Refining a nanobody against a short-chain dehydrogenase/reductase

The target, a short-chain dehydrogenase/reductase (SDR) from Rhodospirillales, posed a problem of mixed chemistry. The site combined glycine-containing loops, charged side chains and patches of aromatic and aliphatic surface. A binder had to cover the oily parts while replacing the hydrogen bonds that the polar parts would otherwise make with water.

The target sequence was: MKPVTSADGIVWITGASSGIGRALAEAHVAQGWRVAITARREAELRALAETHPSRIIVAPADVTDPDSVREAVNTITRDGPIARAILNAGTYERDTAETFTADRLRRQVELNLLGTARGLELVMPAMIARKRGQIALMSSLAGLAGLPGSVSYSATKAALIATAEALKFDLDRHGVAISAICPGFVKSPLTANNRFPMPFLMETDAAARAILRGLDAGRFLIAFPEGLARPLRILRLLPHAAFFPLVARFTGSRTPGRAEPDPES

The starting nanobody was: QVKLQESGGGLVQPGGSLRLSCASSVPISRFIAMGWYRQAPGKQRELVAGINAFDFADYADSVKGRFTISRDDAKNTVFLQMNSLTTEDTAVYYCNAIKIDYGDESDYWGQGTQVTVSS

Computed backbone of the complex, before any changes:
């Protein structure tokens, strides 16, 4: 299966107004792609487009609104087929056993999982019909393993990995590639002036380059930085008796099931 | 929508302690990071302490070992415990929070609370 290139069409990026999504848009422009960018805030998309004249298609949408996503895809496909779709829109909310609610989970399911699915359902049929395309689902290292403080977030990001795995069996038969992208900590514009408290913090442009390398190589799992991704993937191969103490040590959390007296209520 | 309210500032003697609080109008669980900045007269605003969504905390070199940042999700509040204060810690202290929603980054600031360390 040959990787898609800019000659195959447009790259579509959701969640593209800032962070990794914006860096991905800029890196694809530098590679000669026509880039379609989608986010809710049209003014931010147009500001990005002005820095890259004639290279960027502005297609605003709210990924929780199926009609808006369909309209965005219709706008983009007037200019050519979508060859690569990077479905990156999502949200984060921290939860623990003490703060978990089904409503907090539902909000993350709506954005991270269903929001991604709405883009996926719009791009897959045309890619299958053309026997050509590439889809990337933005997951997280938190999707590779349940991590402390990320009950709902890990669940939604793990669901995206499972979705990509299941689809790969079908899409490979149609010449369409699929990847799961699992980033760790990435520097935001708001941390540019000072250190932020994150191990293995990665610049957004470095994260975008890692993603492009993985996509151009046709890798299924694109997990980074390696200093964090490799230990986590190795830990997932361990029995849970070893997994929980090591993850707790790495994240500064209490090891589940270790000797701490239960508070009797 | 999001409002941050600092409290706990005031006048304190050198060697004393203060605890700053930053209350949020929305669950602080929605922020990927929160932190404290300070600005002394005639100086640039600087990061003092930050805490991310996974409870990793980091500190400016000038406050390491003296200040502790913490969060209480049930109270929607981030705290800065400031010990062994010196006159160089005199500044307006600002709470900051960072949210990512739909891939969009937004930051929010409180109005600031004055900390004065003077004999």
């Amino acid at each position: 299966m040959k990787p898609v290139t800019s000659a195959d069409g447009i790259v579509w990026i959701t969640g593209a107004s800032s962070g990794i999504g914006r860096a991905l848009a800029e890196a694809h422009v530098a590679q000669g792609w026509r880039v379609a960018i989608t986010a809710r805030r049209e003014a931010e998309l147009r500001a990005l487009a002005e820095t890259h004249p004639s290279r960027i298609i502005v297609a605003p949408a709210d990924v929780t609104d199926p009609d808006s996503v369909r309209e965005a895809v219709n706008t983009i496909t007037r200019d050519g087929p979508i060859a690569r779709a990077i479905l990156n829109a999502g949200t984060y909310e921290r939860d623990t056993a003490e703060t978990f609610t089904a409503d907090r989970l539902r909000r993350q399911v709506e954005l991270n999982l269903l929001g991604t699915a709405r883009g996926l359902e719009l791009v897959m049929p045309a890619m299958i019909a053309r026997k050509r395309g590439q889809i990337a689902l933005m997951s997280s290292l938190a999707g590779l393993a349940g991590l402390p403080g990320s009950v709902s977030y890990s669940a939604t990001k793990a669901a995206l990995i499972a979705t990509a795995e299941a689809l790969k069996f079908d899409l490979d038969r149609h010449g369409v590639a699929i990847s799961a992208i699992c980033p760790g900590f990435v520097k935001s514009p708001l941390t540019a002036n000072n250190r932020f408290p994150m191990p293995f913090l990665m610049e957004t442009d470095a994260a975008a380059r890692a993603i492009l390398r993985g996509l151009d190589a046709g890798r299924f799992l694109i997990a980074f930085p390696e200093g964090l991704a490799r230990p986590l993937r190795i830990l997932r191969l361990l029995p849970h008796a070893a997994f929980f103490p090591l993850v707790a040590r790495f994240t500064g959390s209490r090891t589940p099931g270790r000797a701490e007296p239960d508070p009797e209520s | 929508q999001v409002k941050l309210q600092e409290s706990g500032g005031g006048l304190v003697q050198p060697g004393g302690s203060l605890r700053l609080s930053c209350a949020s109008s929305v669950p602080i669980s929605r922020f990927i990071a929160m932190g404290w900045y300070r600005q002394a007269p005639g100086k640039q605003r600087e990061l003092v302490a930050g805490i991310n969504a996974f409870d990793f905390a980091d500190y400016a070199d000038s406050v390491k070992g003296r200040f502790t940042i913490s969060r209480d999700d049930a109270k929607n509040t981030v705290f800065l415990q400031m010990n062994s204060l010196t006159t160089e810690d005199t500044a307006v202290y600002y709470c900051n929070a960072i949210k990512i929603d739909y891939g969009d980054e937004s930051d929010y600031w409180g109005q600031g609370t004055q900390v004065t360390v003077s004999s």

Residues are numbered sequentially along each chain, not by an antibody scheme. All structures and changes in binding described here were predicted by computation, and none was measured.

At the start, the binder's CDR1 lay against target Tyr92, Glu93 and Arg94, its CDR2 reached target Phe185 and the stretch around Met198, and its CDR3 ran past target Ser18, Arg40 and Gly90. Each round tested substitutions on the best design so far, called the reference.

The first round evaluated G103S in CDR3, and this binder was predicted to bind more strongly than the starting design. Glycine had used its backbone to hydrogen-bond with target Ser18 and Gly90. Serine kept those bonds, packed against target Gly15 and added hydrogen bonds to the backbone of target Asn88 and Gly90. Next door, binder Tyr102 gained hydrogen bonds to target Asp62 and Thr64. A small hydroxyl group probably satisfied backbone groups that glycine had left unpartnered. This variant became the reference.

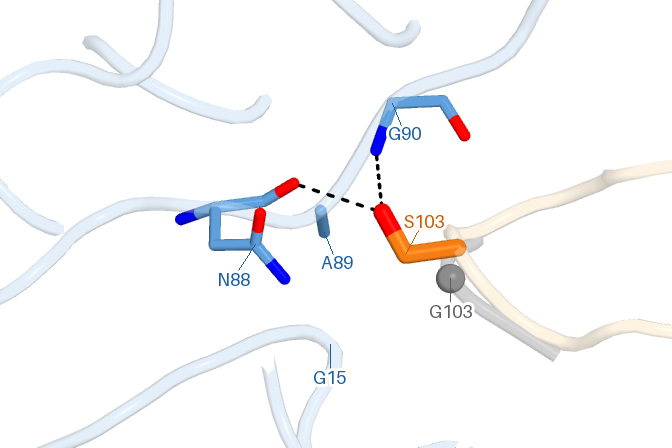
G103S, with the old residue in gray, the new side chain in orange and target Gly15, Asn88, Ala89 and Gly90 in blue. The close-ups each come from a single predicted structure, whose polar contacts are dashed; the discussion ignores those that don't recur across predictions.

The next round examined Y102D in CDR3, and the result was a predicted loss relative to the reference. The tyrosine had packed against target Arg40, Asp62, Val63, Thr64 and Leu111, besides making its hydrogen bonds. The variant could not be placed reliably, so its contacts were unknown, though losing the ring was a plausible cause. Tyr102 stayed.

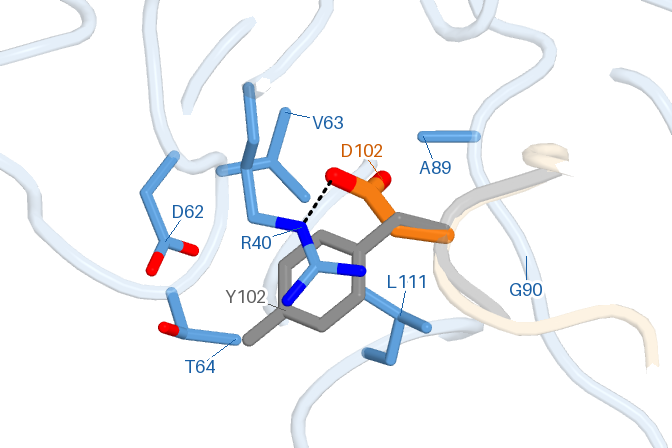
Y102D among target Arg40, Asp62, Val63, Thr64 and Leu111.

The variant carrying F54G in CDR2 with Y102L and E105H in CDR3 was expected to bind far less avidly than the reference. In the binder, Phe54 had touched target Phe185, Tyr102 had occupied its pocket, and Glu105 had hydrogen-bonded to target Ser18, Arg41 and Ser188. Again no trustworthy arrangement emerged. Removing both aromatic rings may have been costly, but the blame could not be apportioned, and the set was dropped.

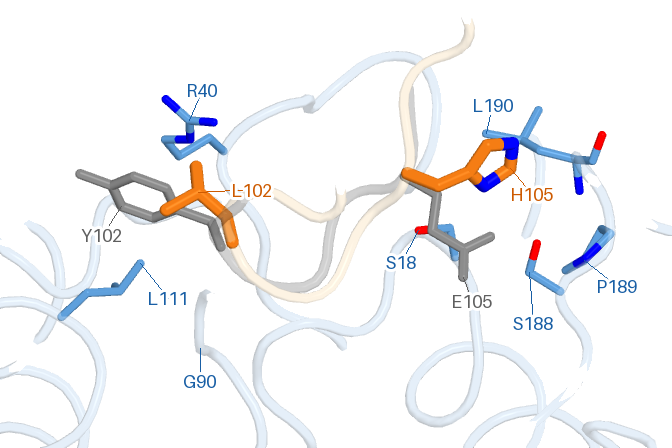
Y102L and E105H laid onto the earlier design's pose, near target Ser18, Arg40, Leu111 and Ser188.

According to the model, N52F in CDR2 probably boosted affinity. Asparagine had touched only target Met198, whereas phenylalanine also reached target Phe196. Nearby, binder Phe54 gained packing against target Ala142, Leu147 and Ser150. A nonpolar ring presumably suited this oily surface better than an amide, enough to outweigh the lost contacts of binder Ala53 with target Arg94 and binder Glu105 with target Leu190. N52F joined the reference.

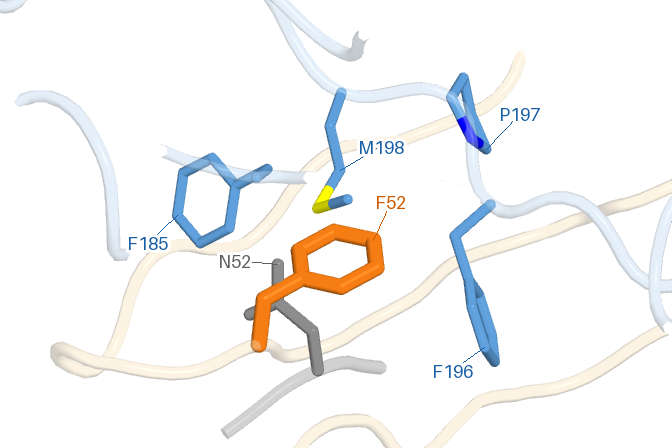
N52F beside target Phe185, Phe196, Pro197 and Met198.

Within CDR3, the combination of I100W, D104E and S106T increased predicted affinity. Isoleucine had offered only a backbone hydrogen bond to target Thr91. Tryptophan kept it, added a backbone bond to target Tyr92, and packed against target Gly90, Thr91, Tyr92 and Tyr153. Aspartate at 104 had formed a salt bridge with target Arg41 while sitting close to the like charge of target Glu44. The longer glutamate bridged both Arg40 and Arg41 and avoided that repulsion, although its hydrogen bond to target Ser18 disappeared and binder Asp101 lost its own bridge to Arg40. Thr106, like the serine before it, only grazed Arg41. Broader packing and better charge pairing may both have helped, but neither was tested alone. All three substitutions were carried forward.

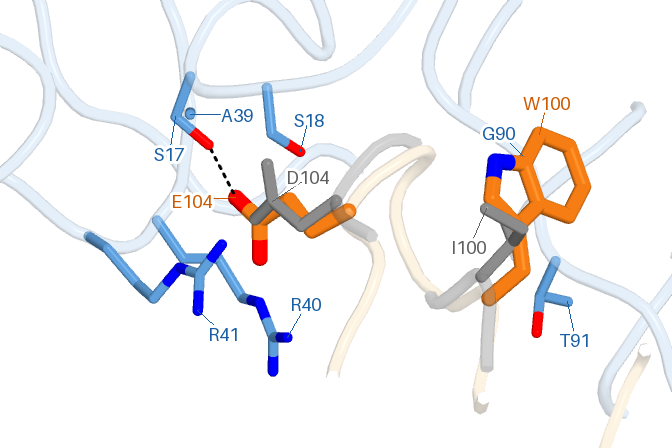
D104E and I100W, with target Ser17, Ser18, Arg40, Arg41, Gly90 and Thr91.

Another round evaluated A57I in CDR2, and this binder was expected to bind about as strongly as the reference. Alanine had made no lasting contact, while isoleucine touched Ala259 in the target's C-terminal tail. Such a peripheral contact apparently added little, and Ala57 was retained.

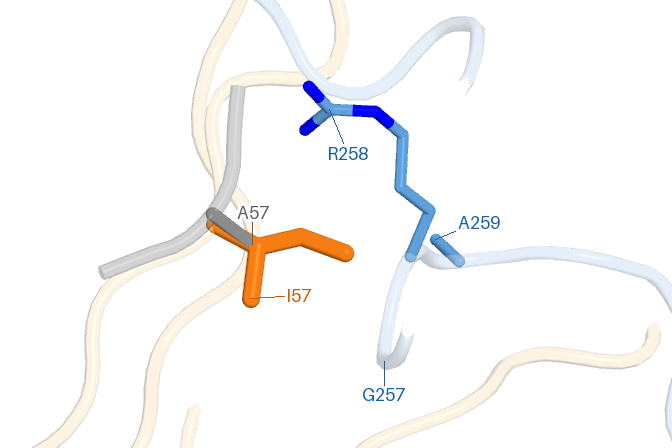
A57I near target Gly257, Arg258 and Ala259.

For S29D in CDR1 together with Y102N and E105F in CDR3, the computed result was a loss relative to the reference. Asp29 traded serine's hydrogen bond to target Glu93 for a salt bridge with target Arg104. Asn102 still bonded to target Asp62 but no longer reached Val63 or Thr64. Phe105 rested on target Ser188 and gave up the backbone bond to Ser18, and binder Glu104 lost its bond to target Ser17. The less fully occupied pocket at binder position 102 was one possible cause. The reference stood.

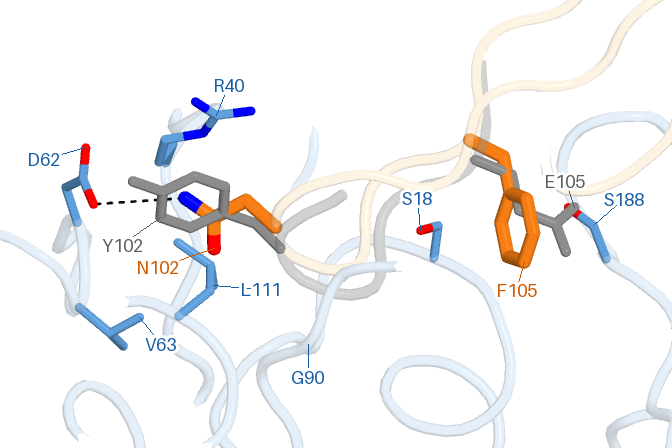
Y102N and E105F, with target Ser18, Arg40, Asp62, Val63, Leu111 and Ser188.

The variant with F54M and D58G in CDR2 and D101V in CDR3 was predicted to bind far less avidly. Phe54 had sat among target Ala142, Leu147, Ser150, Tyr153 and Phe185, and methionine reached all but Ala142. Gly58 only brushed target Pro197, on which aspartate had packed, and Val101 could not reproduce aspartate's hydrogen bond to target Thr91. These losses may have added up, perhaps with extra loop flexibility from the glycine. None of the substitutions was kept.

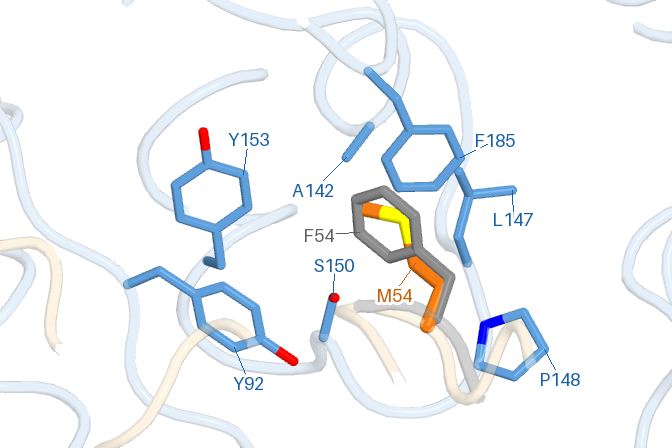
F54M among target Ala142, Leu147, Ser150, Tyr153 and Phe185.

In the model, R30L and I32F in CDR1 with S103N in CDR3 probably lowered affinity. The new CDR1 side chains touched the same target residues as before, Glu93 and Tyr92 respectively, although binder Ser29 lost its hydrogen bond to Glu93. Asn103 kept a side-chain bond to the backbone of target Asn88 but lacked serine's bond to Gly90, and binder Glu104 now lay near target Glu44. The amide may have fitted less well than the hydroxyl, though the round did not isolate it. The set was discarded.

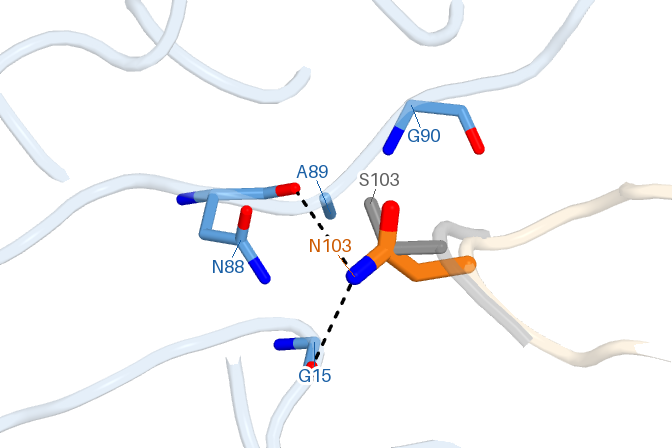
S103N against target Gly15, Asn88, Ala89 and Gly90.

Within the binder, S103T alone sharply decreased predicted affinity. Threonine adds just a methyl group, yet its hydroxyl bonded to the backbone of target Gly15 instead of Asn88 and Gly90. Binder Tyr102 lost its hydrogen bond to target Thr64, and binder Glu105 lost its bond to target Ser18. A new backbone bond between framework Ile69 and target Gly257 did not compensate. The space seemed too tight for a branched side chain, which would explain the disturbed neighbors. Ser103 stayed.

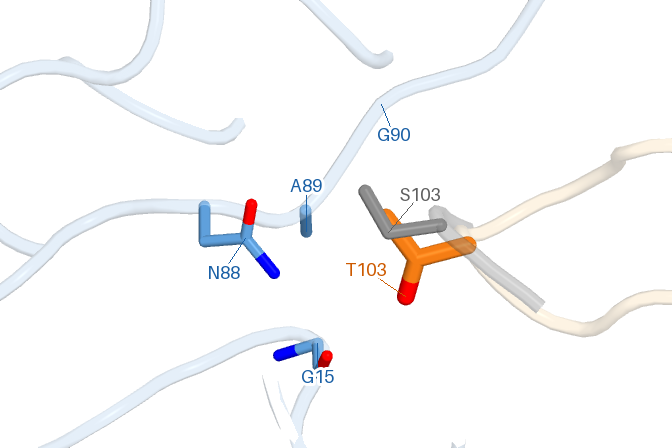
S103T with target Gly15, Asn88, Ala89 and Gly90.

A further round evaluated F31M in CDR1 with S103H and D107E in CDR3, and this binder was predicted to bind far more weakly. Position 31 scarcely met target Tyr92 in either form. His103 packed on target Gly15 and Ala89 but made none of serine's side-chain hydrogen bonds, while Glu107 newly reached target Thr191 and Asn194. The whole binder shifted, gaining contacts with target Phe196 and Pro197 but separating its Tyr102 from target Asp62 and its Phe56 from target Met198. Crowding by histidine would fit the threonine result, although the other substitutions could have contributed. The reference was unchanged.

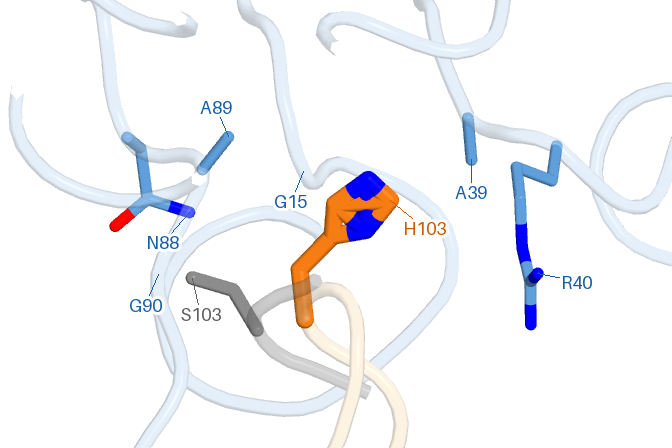
S103H near target Gly15, Ala39, Arg40, Asn88, Ala89 and Gly90.

When E105F was examined by itself, the computed result was parity with the reference. The backbone hydrogen bond to target Ser18 gave way to packing on target Gly19, Ser188 and Pro189, apparently an even trade, and framework Arg19 gained a salt bridge to Asp262 in the target's tail. This suggested that the earlier loss with S29D, Y102N and E105F owed more to the other two substitutions. Glu105 was retained.

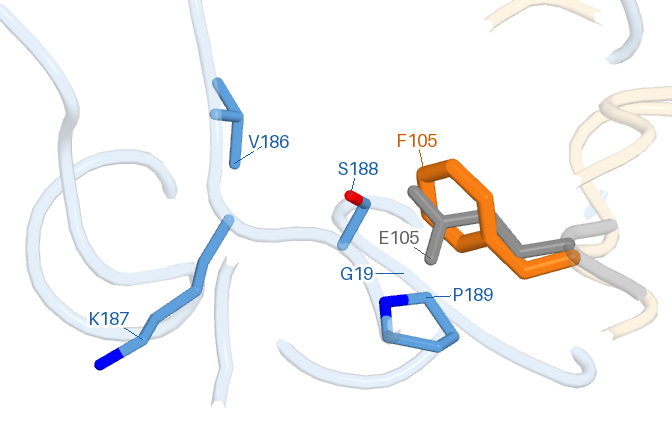
E105F beside target Gly19, Ser188 and Pro189.

The Y102D variant, now made on the current reference, was predicted to bind less avidly. Aspartate formed a salt bridge with target Arg40 and still touched Leu111, but it lost tyrosine's contacts with target Asp62, Val63 and Thr64. Binder Asp101 also paired with Arg40, while binder Glu104 lost that partner and lay near target Glu44. The acidic side chains seemed to compete for the same arginine, leaving nothing to make up for the missing ring. Tyr102 again stayed.

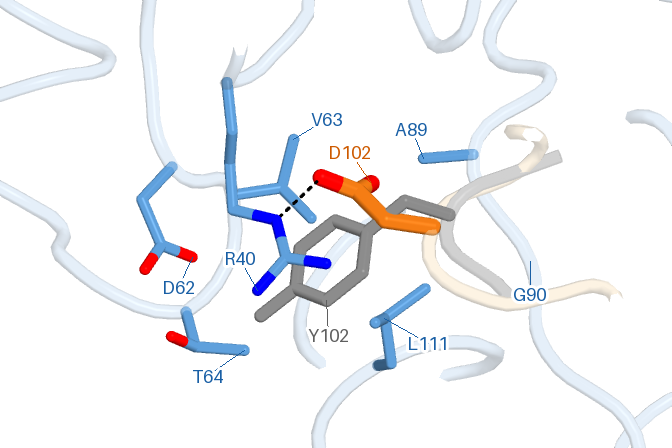
Y102D with target Arg40, Asp62, Val63, Thr64, Gly90 and Leu111.

By the model's account, S29D and F31N in CDR1 with F54Y in CDR2 probably lowered affinity a great deal. Asp29 again bridged to target Arg104, but it sat near the like charge of Glu93, to which serine had hydrogen-bonded. Asn31 remained marginal. Tyr54 kept phenylalanine's packing and added a hydrogen bond to target Ser140. Elsewhere, binder Arg30 gained a salt bridge to Glu93 and binder Trp100 lost its bond to target Thr91. Repulsion or the cost of burying a hydroxyl may have mattered, but the contacts did not explain so large a loss. The set was not adopted.

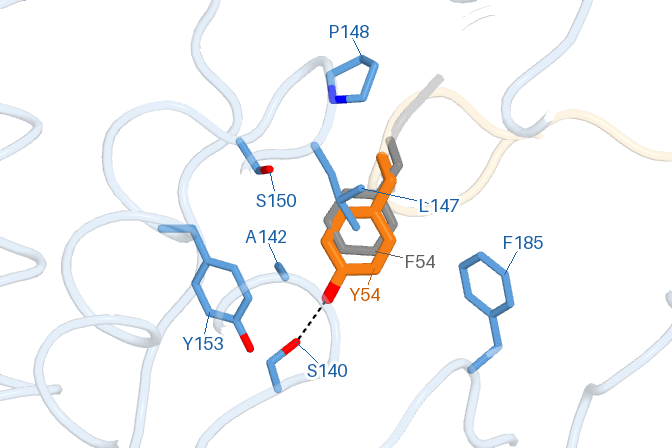
F54Y among target Ser140, Ala142, Leu147, Ser150, Tyr153 and Phe185.

The best design overall carried N52F, I100W, G103S, D104E and S106T. It was predicted to bind far better than the starting nanobody, with moderate confidence in the modelled interface.

Its sequence was: QVKLQESGGGLVQPGGSLRLSCASSVPISRFIAMGWYRQAPGKQRELVAGIFAFDFADYADSVKGRFTISRDDAKNTVFLQMNSLTTEDTAVYYCNAIKWDYSEETDYWGQGTQVTVSS

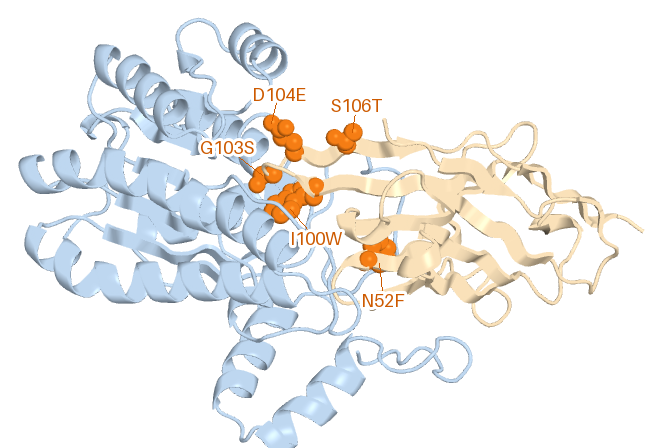
The final complex, with the target in pale blue, the binder in pale orange and the side chains that differ from the start as orange spheres.

The predictions favored a binder anchored by CDR3 and supported by aromatic packing from CDR2. The clearest preferences were serine at binder position 103, small enough to fit against the backbone of target Asn88 and Gly90, and tyrosine at 102, spanning target Arg40 to Leu111 while bonding to Asp62 and Thr64. Phenylalanine was favored at 52, beside target Met198. Tryptophan at 100 against target Tyr92 and Tyr153, and glutamate at 104 against target Arg40 and Arg41, were supported only as part of a combination. Phe54 appeared worth keeping in its largely nonpolar pocket, as did Ser29 beside target Glu93, although both were only ever replaced alongside other residues. Binder positions 57 and 105 tolerated the larger hydrophobic side chains tried, without benefit. The predictions argued against branching or extra bulk at 103, against short polar or acidic residues at 102, and against accepting a new salt bridge at the expense of established packing and hydrogen bonds.